# Mutating a minibinder against a bacterial MmcQ-like protein

The target is a bacterial MmcQ-like protein, or possibly one domain of it. Its binding site combines aromatic and methionine side chains with several positively charged ones.

Target sequence: MDRAGVGKVCLALPGVTLDHPFGEDHDTYKVGGKMFAMVGGHGGVSFKVSDIAYEVLTDTGRAAPAPYMARAKWVHLSDPADWPDDELAEHLATAHGLVAGKLTRKARAELGLS

Starting minibinder, 63 residues: QIVREARFPGGTAYVDENNELYMKLDDVDEDVPERVEDPYSENERSLSEEELAALFRELVARL

Structure prediction before any mutation:
Amino acid sequence: MDRAGVGKVCLALPGVTLDHPFGEDHDTYKVGGKMFAMVGGHGGVSFKVSDIAYEVLTDTGRAAPAPYMARAKWVHLSDPADWPDDELAEHLATAHGLVAGKLTRKARAELGLS
Amino acid sequence: QIVREARFPGGTAYVDENNELYMKLDDVDEDVPERVEDPYSENERSLSEEELAALFRELVARL
Repeated sequence: MDRAGVGKVCLALPGVTLDHPFGEDHDTYKVGGKMFAMVGGHGGVSFKVSDIAYEVLTDTGRAAPAPYMARAKWVHLSDPADWPDDELAEHLATAHGLVAGKLTRKARAELGLS
Repeated sequence: QIVREARFPGGTAYVDENNELYMKLDDVDEDVPERVEDPYSENERSLSEEELAALFRELVARL
């Protein structure tokens, strides 16, 4: 999928907002005010993963550690079209769930995520 | 110890007592600042506001 495809998948998830804290060329997708995915100015995508997925994806070379977000367990794809669309969509939904799961119960309830 | 911080759209730069540079992006679910290589470290001086802004822009360009 491309930049528009990533946005369509992310915005279909519950409680998602789009923001541009890094400029209009960077799409930042948030749930409960926390980032879970981003499309960079060069069309690459970064997203939150589990600790295990981080090690597997980076060790196999399927994804890179995300620049300046690696310690937070984000990975980066230079070209989201290199992955099957259903696989990337599943990872974006998982990223959303990981970040939403760290929200307070009140915040999740207000967003309809409970 | 952090001796200086500078605020930018989307994040914060920190400089510690050893002149080491760190960056933290806003609204990341884990509060873990990342160390950033300082291309001016050979000068052994405090970075100017312009130099910090330039480094932050370079970080953003890589996102």

All structures and effects here come from computational prediction rather than measurement, so real binding may differ.

In the starting complex, binder L25, V60 and L63 gather around target F22, while binder V36 and L59 rest against target Y68. An acidic binder loop supplies most of the polar contacts: its D27 and D29 form salt bridges with target K30 and K102, respectively, and its E34 hydrogen-bonds to the backbone of target A70 and R71.

Each candidate makes one mutation in the baseline, meaning the best binder design so far.

## D27I

Relative to the baseline, D27I is predicted to bind worse. Binder D27 sits in the acidic loop, pairing with target K30, touching G33 and sharing a backbone hydrogen bond with M35. With isoleucine, no reliable bound arrangement emerges. A hydrocarbon cannot replace the salt bridge, which plausibly helps hold this loop in place.

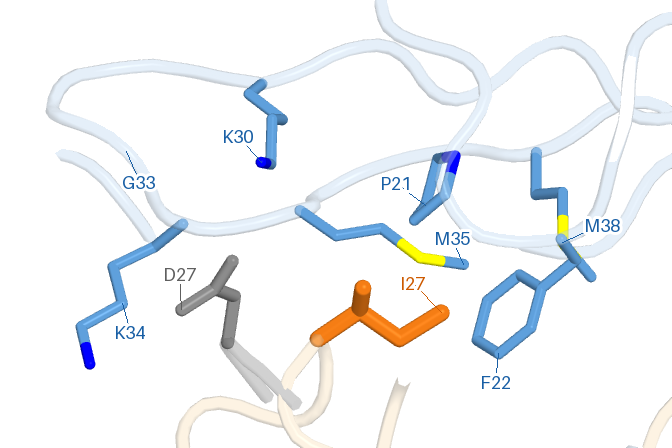
Binder D27I near target K30, G33 and M35, with the old side chain gray, the new one orange and target residues blue. Here and below, any dashes link polar atoms that lie close in one sampled model; the text goes by what most predictions agree on, which may be fewer bonds.

## R62Q

Let's talk about R62Q, which is predicted to leave binding about the same. Binder R62, in the helix, has no consistent contact with the target, whereas glutamine lies against target Y68. That extra contact brings no evident benefit, and the baseline stays.

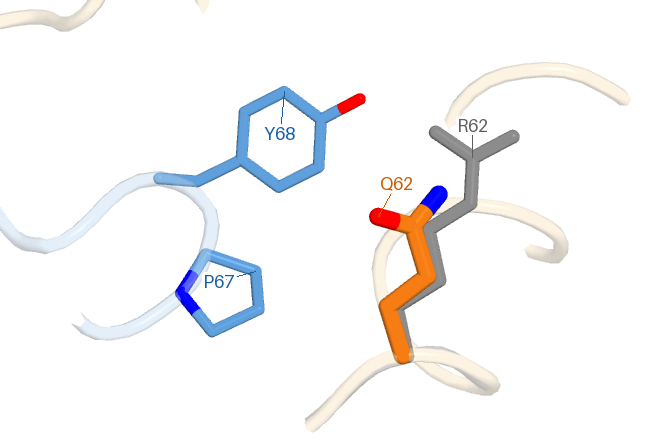
Binder R62Q beside target P67 and Y68.

## G10D

Note that G10D is expected to weaken the complex. Binder G10 lies in a loop that grazes target P21 and F22, and the aspartate variant cannot be placed with confidence. A charge may be unwelcome beside those nonpolar rings, or the loop may need a backbone shape that glycine adopts more easily.

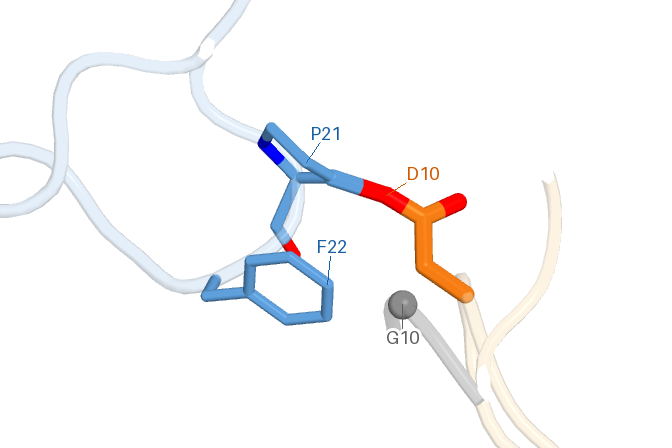
Binder G10D beside target P21 and F22.

## R62N

The R62N variant's predicted grip is no tighter or looser than before. Asparagine just brushes target H42, where arginine has no steady partner. Together with R62Q, this suggests that the positive charge at this helix position contributes little.

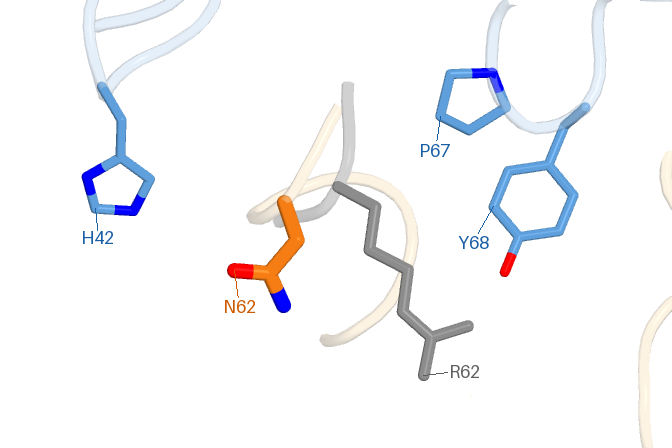
Binder R62N with target H42, P67 and Y68.

## L59Y

No real effect on affinity is expected from L59Y. Leucine and tyrosine both reach from the binder helix to target Y68, although the candidate loses the contact between binder V32 and target R71. The aromatic ring seems an adequate substitute with no net advantage, so leucine stays.

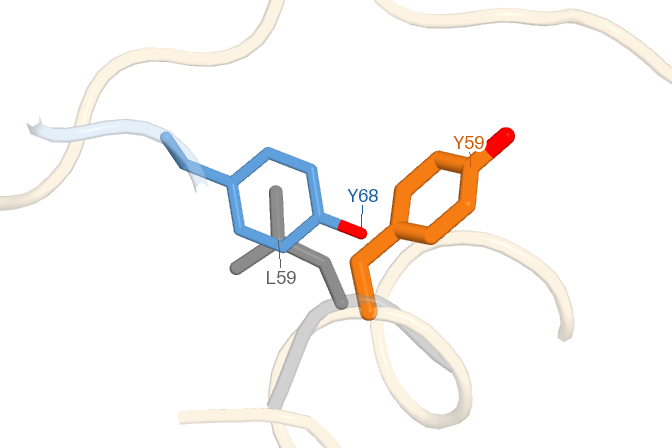
Binder L59Y next to target Y68.

## F8Y

Compared with the baseline, F8Y is predicted to bind about the same. Neither ring at this position in the binder's first strand makes a lasting contact with the target, so the added hydroxyl presumably has nothing there to bond with.

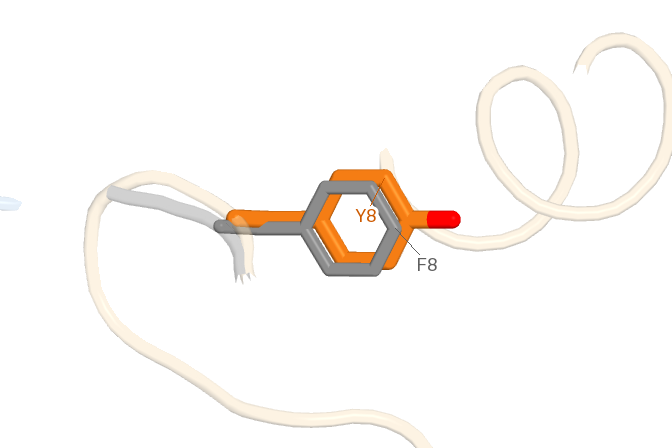
Binder F8Y, with no target residue close enough to draw.

## P33E

Next is P33E, which makes no appreciable difference to modelled binding. Both proline and glutamate hydrogen-bond to target R71 through the binder loop's backbone, which may explain why the side chain matters little here. Binder V32 gains a contact with target A72, but the baseline is still the starting design.

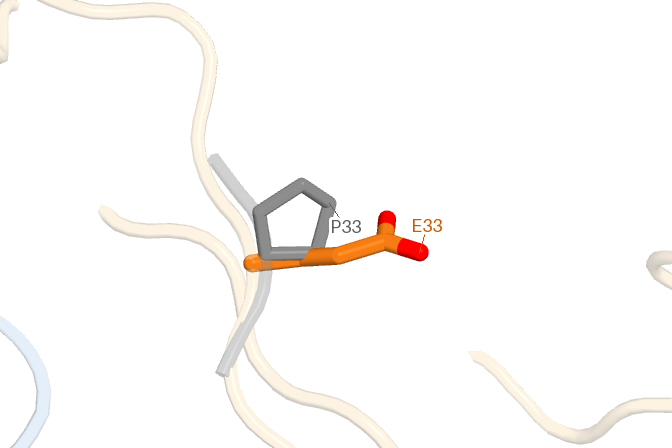
Binder P33E, with no target residue near enough to show.

## D31G

Note that D31G is expected to strengthen the complex greatly. Binder D31 sits in the acidic loop without a steady target partner. Glycine lightly touches target A72, and nearby binder V28 gains a contact with target W74.

So light a touch is unlikely to explain so large a gain. Glycine may instead let the loop settle more comfortably, or relieve repulsion among its crowded negative charges. D31G is carried forward as the new baseline.

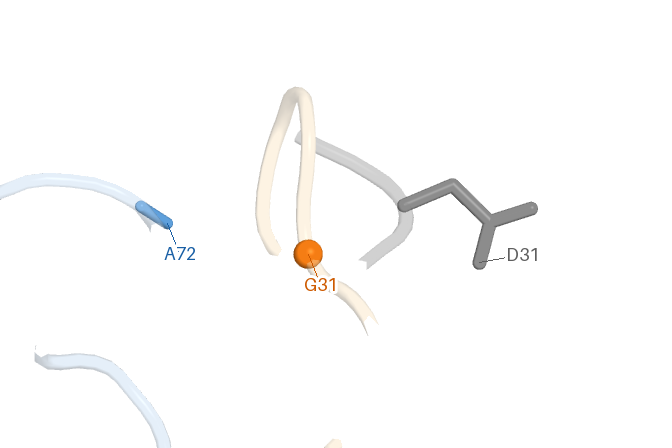
Binder D31G beside target A72.

## P9E

The P9E variant's predicted grip is looser than that of the new baseline. Both residues only skim target P21 and F22, so the contacts do not explain the drop. Proline's ring restricts the backbone and may help shape this binder loop.

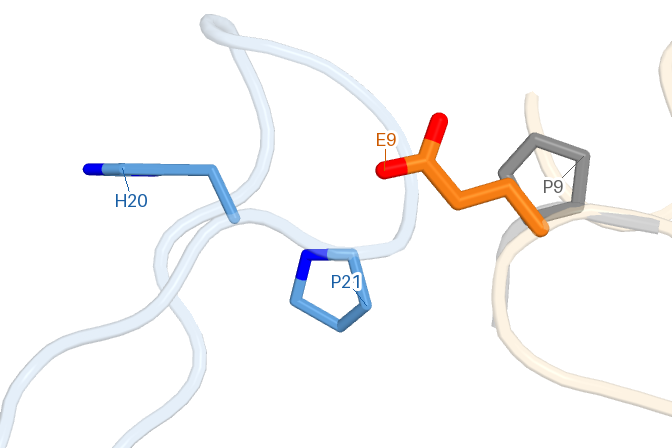
Binder P9E near target H20 and P21.

## A61W

The expected effect of A61W on affinity is detrimental. Binder A61, in the helix, hydrogen-bonds through its backbone to target H26. Tryptophan gives that up and leans on target H42 instead. Its bulk may shift the end of the helix, at a cost the new packing does not repay.

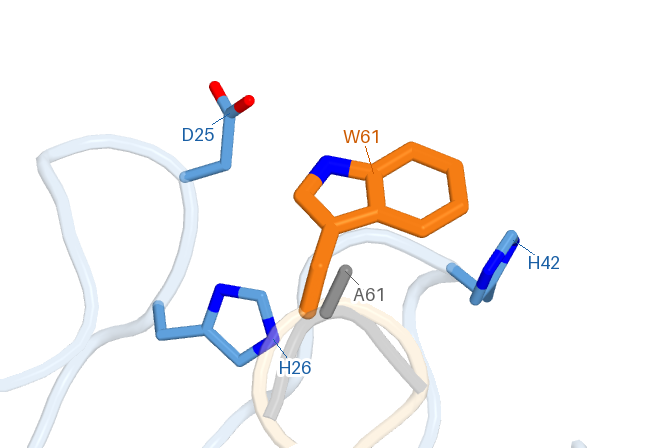
Binder A61W with target D25, H26 and H42.

## P9L

Relative to the baseline, P9L is predicted to bind far worse. Proline's light contact with target P21 and F22 becomes firmer packing against P21 alone. Elsewhere, binder L59 gains a backbone hydrogen bond to target Y68, while binder A61 loses its bond to target H26. With both a charged and a greasy replacement faring poorly, proline's backbone constraint looks important.

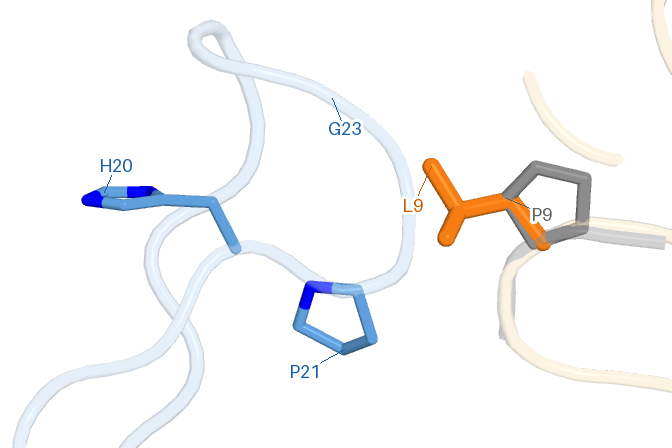
Binder P9L near target H20, P21 and G23.

## E34W

Let's turn to E34W, which is predicted to hurt binding badly. From the binder loop, E34 nestles against target Y68, M69 and R71 and hydrogen-bonds to the backbone of A70 and R71. Tryptophan contacts target Y68, A70 and R71 but bonds to the backbone of Y68 instead.

A carboxylate accepts hydrogen bonds, whereas the indole NH donates one, so tryptophan probably cannot reproduce the original anchor. Binder V28 also trades target W74 for M35, and binder A61 and L63 lose their backbone bonds to target H26.

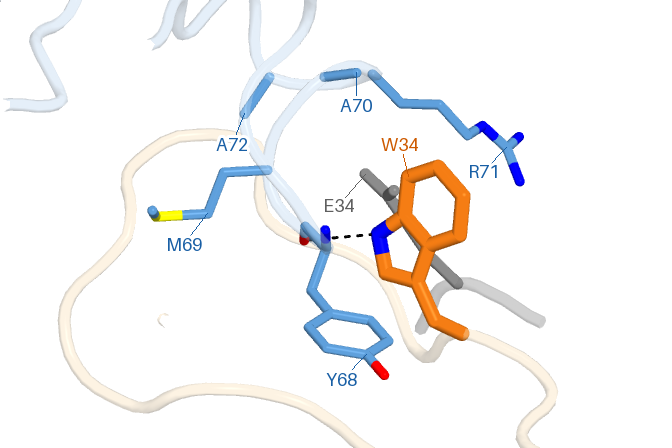
Binder E34W alongside the target stretch from Y68 to A72.

## V60L

Note that V60L is expected to weaken the complex. Either residue in the binder helix rests on target F22 and makes a backbone hydrogen bond to H26, but binder D27 loses contact with target G33. The longer leucine may change how the binder sits, though the local contacts offer no explanation.

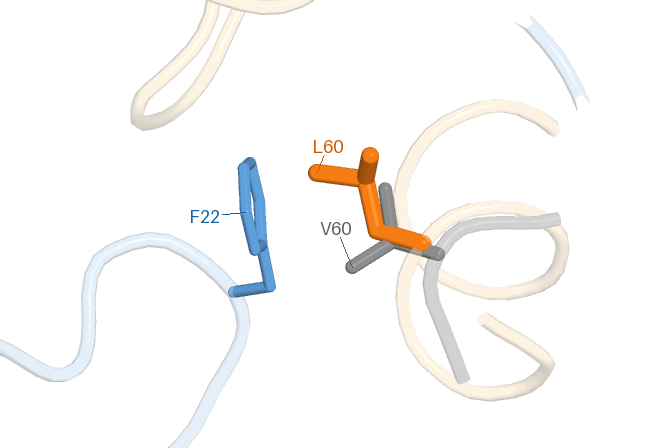
Binder V60L next to target F22.

## V28F

The V28F variant's modelled grip is much looser than before. Binder V28, in the acidic loop, touches target M69 and W74. Phenylalanine keeps these and also reaches target M35 and A72. In addition, binder P33 gains a backbone bond to target R71, and binder L63 meets target M69.

However, binder D27 and V32 lose their packing against target G33 and R71, respectively, and binder V60 loses its hydrogen bond to target H26. The large ring seems to win contacts by disturbing the wider fit.

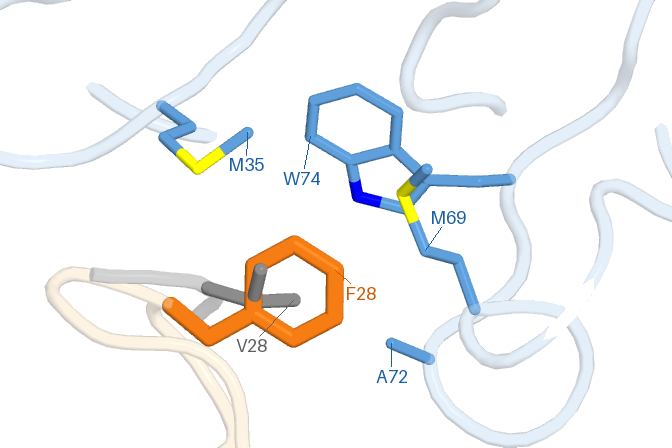
Binder V28F among target M35, M69, A72 and W74.

## V36N

For V36N, the computed effect on affinity is unfavorable. In this baseline, binder loop residue V36 only grazes target Y68, as does asparagine. Binder V28 picks up target M35, but binder D27 leaves target G33, and binder A61 and L63 lose their bonds to target H26. A polar amide may suit the neighboring aromatic ring less well than valine does.

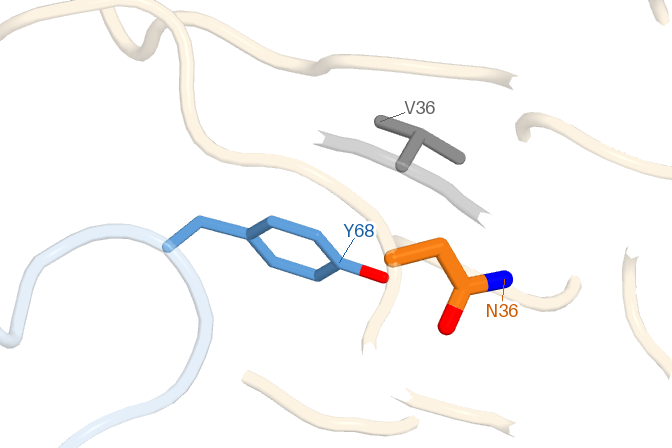
Binder V36N beside target Y68.

## L59I

Against the baseline, L59I is expected to bind worse. Contact with target Y68 persists, binder E30 gains a salt bridge to target K48, and binder P33 gains a backbone bond to target R71. Meanwhile, binder V28 loses target W74, and binder A61 and L63 no longer bond to target H26.

Unlike leucine and the tyrosine tolerated earlier, isoleucine branches right next to the backbone, which may fit this helix less well.

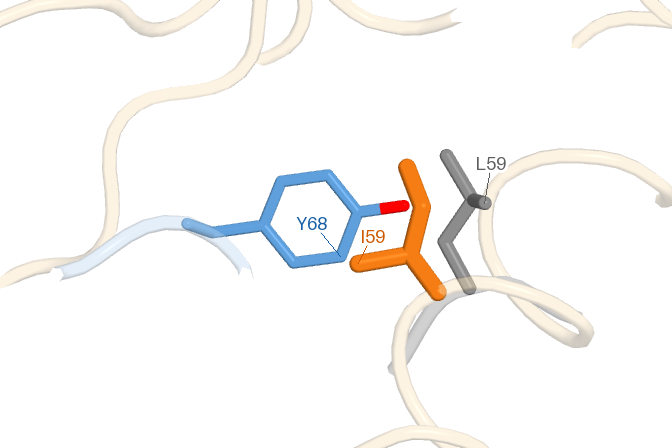
Binder L59I next to target Y68.

## P9V

Now for P9V, which is predicted to hurt binding. Valine keeps a faint contact with target P21 but not F22. As with P9L, binder L59 gains a backbone bond to target Y68 while binder A61 loses its bond to target H26. This again points to a role for proline in shaping the loop.

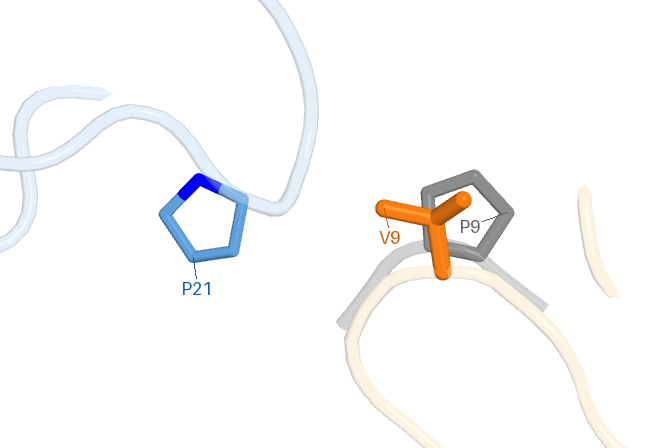
Binder P9V near target P21.

## P33S

Note that P33S is expected to weaken the complex substantially. Binder P33 has no steady target contact in this baseline, while serine makes a backbone hydrogen bond to target R71. Binder V28 swaps target W74 for M35, and binder A61 loses its bond to target H26.

P33E is neutral in the starting design, so proline is not always required. Its rigidity may matter more once binder G31 is present, or serine may simply suit the loop less than glutamate. These candidates cannot separate the two explanations.

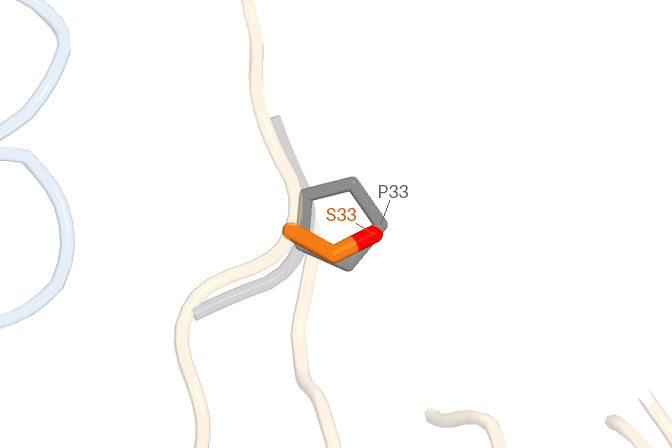
Binder P33S, with no target residue within drawing range.

## E42P

The predicted effect of E42P on affinity is beneficial. Neither residue at this binder loop position steadily touches the target. Elsewhere, binder E30 gains a salt bridge with target K48, and binder V28 loses contact with target W74.

Both shifts also appear with L59I, so they alone do not explain the gain. Proline may act indirectly by stiffening its loop. E42P is carried forward.

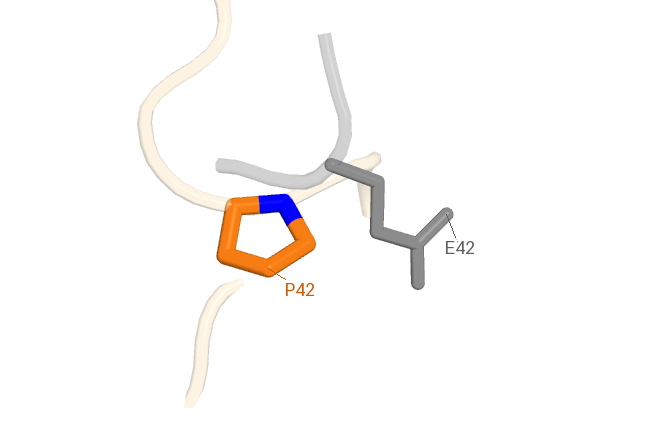
Binder E42P, with no target residue close enough to appear.

## The final design and what the target wants

The best design overall combines D31G and E42P. It is predicted to bind far better than the start, though confidence in its modelled interface is only moderate.

Final sequence: QIVREARFPGGTAYVDENNELYMKLDDVDEGVPERVEDPYSPNERSLSEEELAALFRELVARL

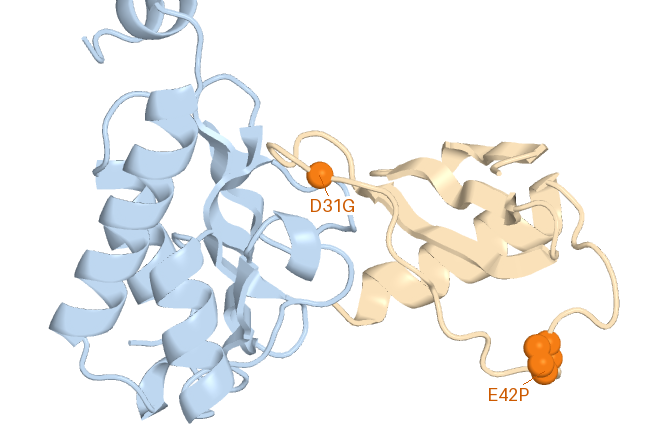
The whole final complex, with the target pale blue, the binder pale orange and the changes at D31G and E42P as orange spheres.

The predictions favor an acidic loop facing the target's lysines: binder D27 pairs with target K30, binder D29 with target K102, and binder E30 with target K48 and K102. They also favor glutamate at binder position 34, where it bonds to the backbone of target A70 and R71.

Around these polar anchors, the favored design uses nonpolar side chains of modest size. Binder L25, V60 and L63 cover target F22, binder M23, V36 and L63 meet target Y68, and binder L25 and V28 lie against target M69. The backbone at the end of the binder helix hydrogen-bonds to target H26.

Loop shape appears to matter too, with the predictions favoring glycine at binder positions 10 and 31 and proline at 9, 42 and, alongside G31, 33. They disfavor hydrophobic replacements for binder D27 or E34, extra bulk at 28, 60 or 61, asparagine at 36 and isoleucine at 59, even when the mutation creates new contacts.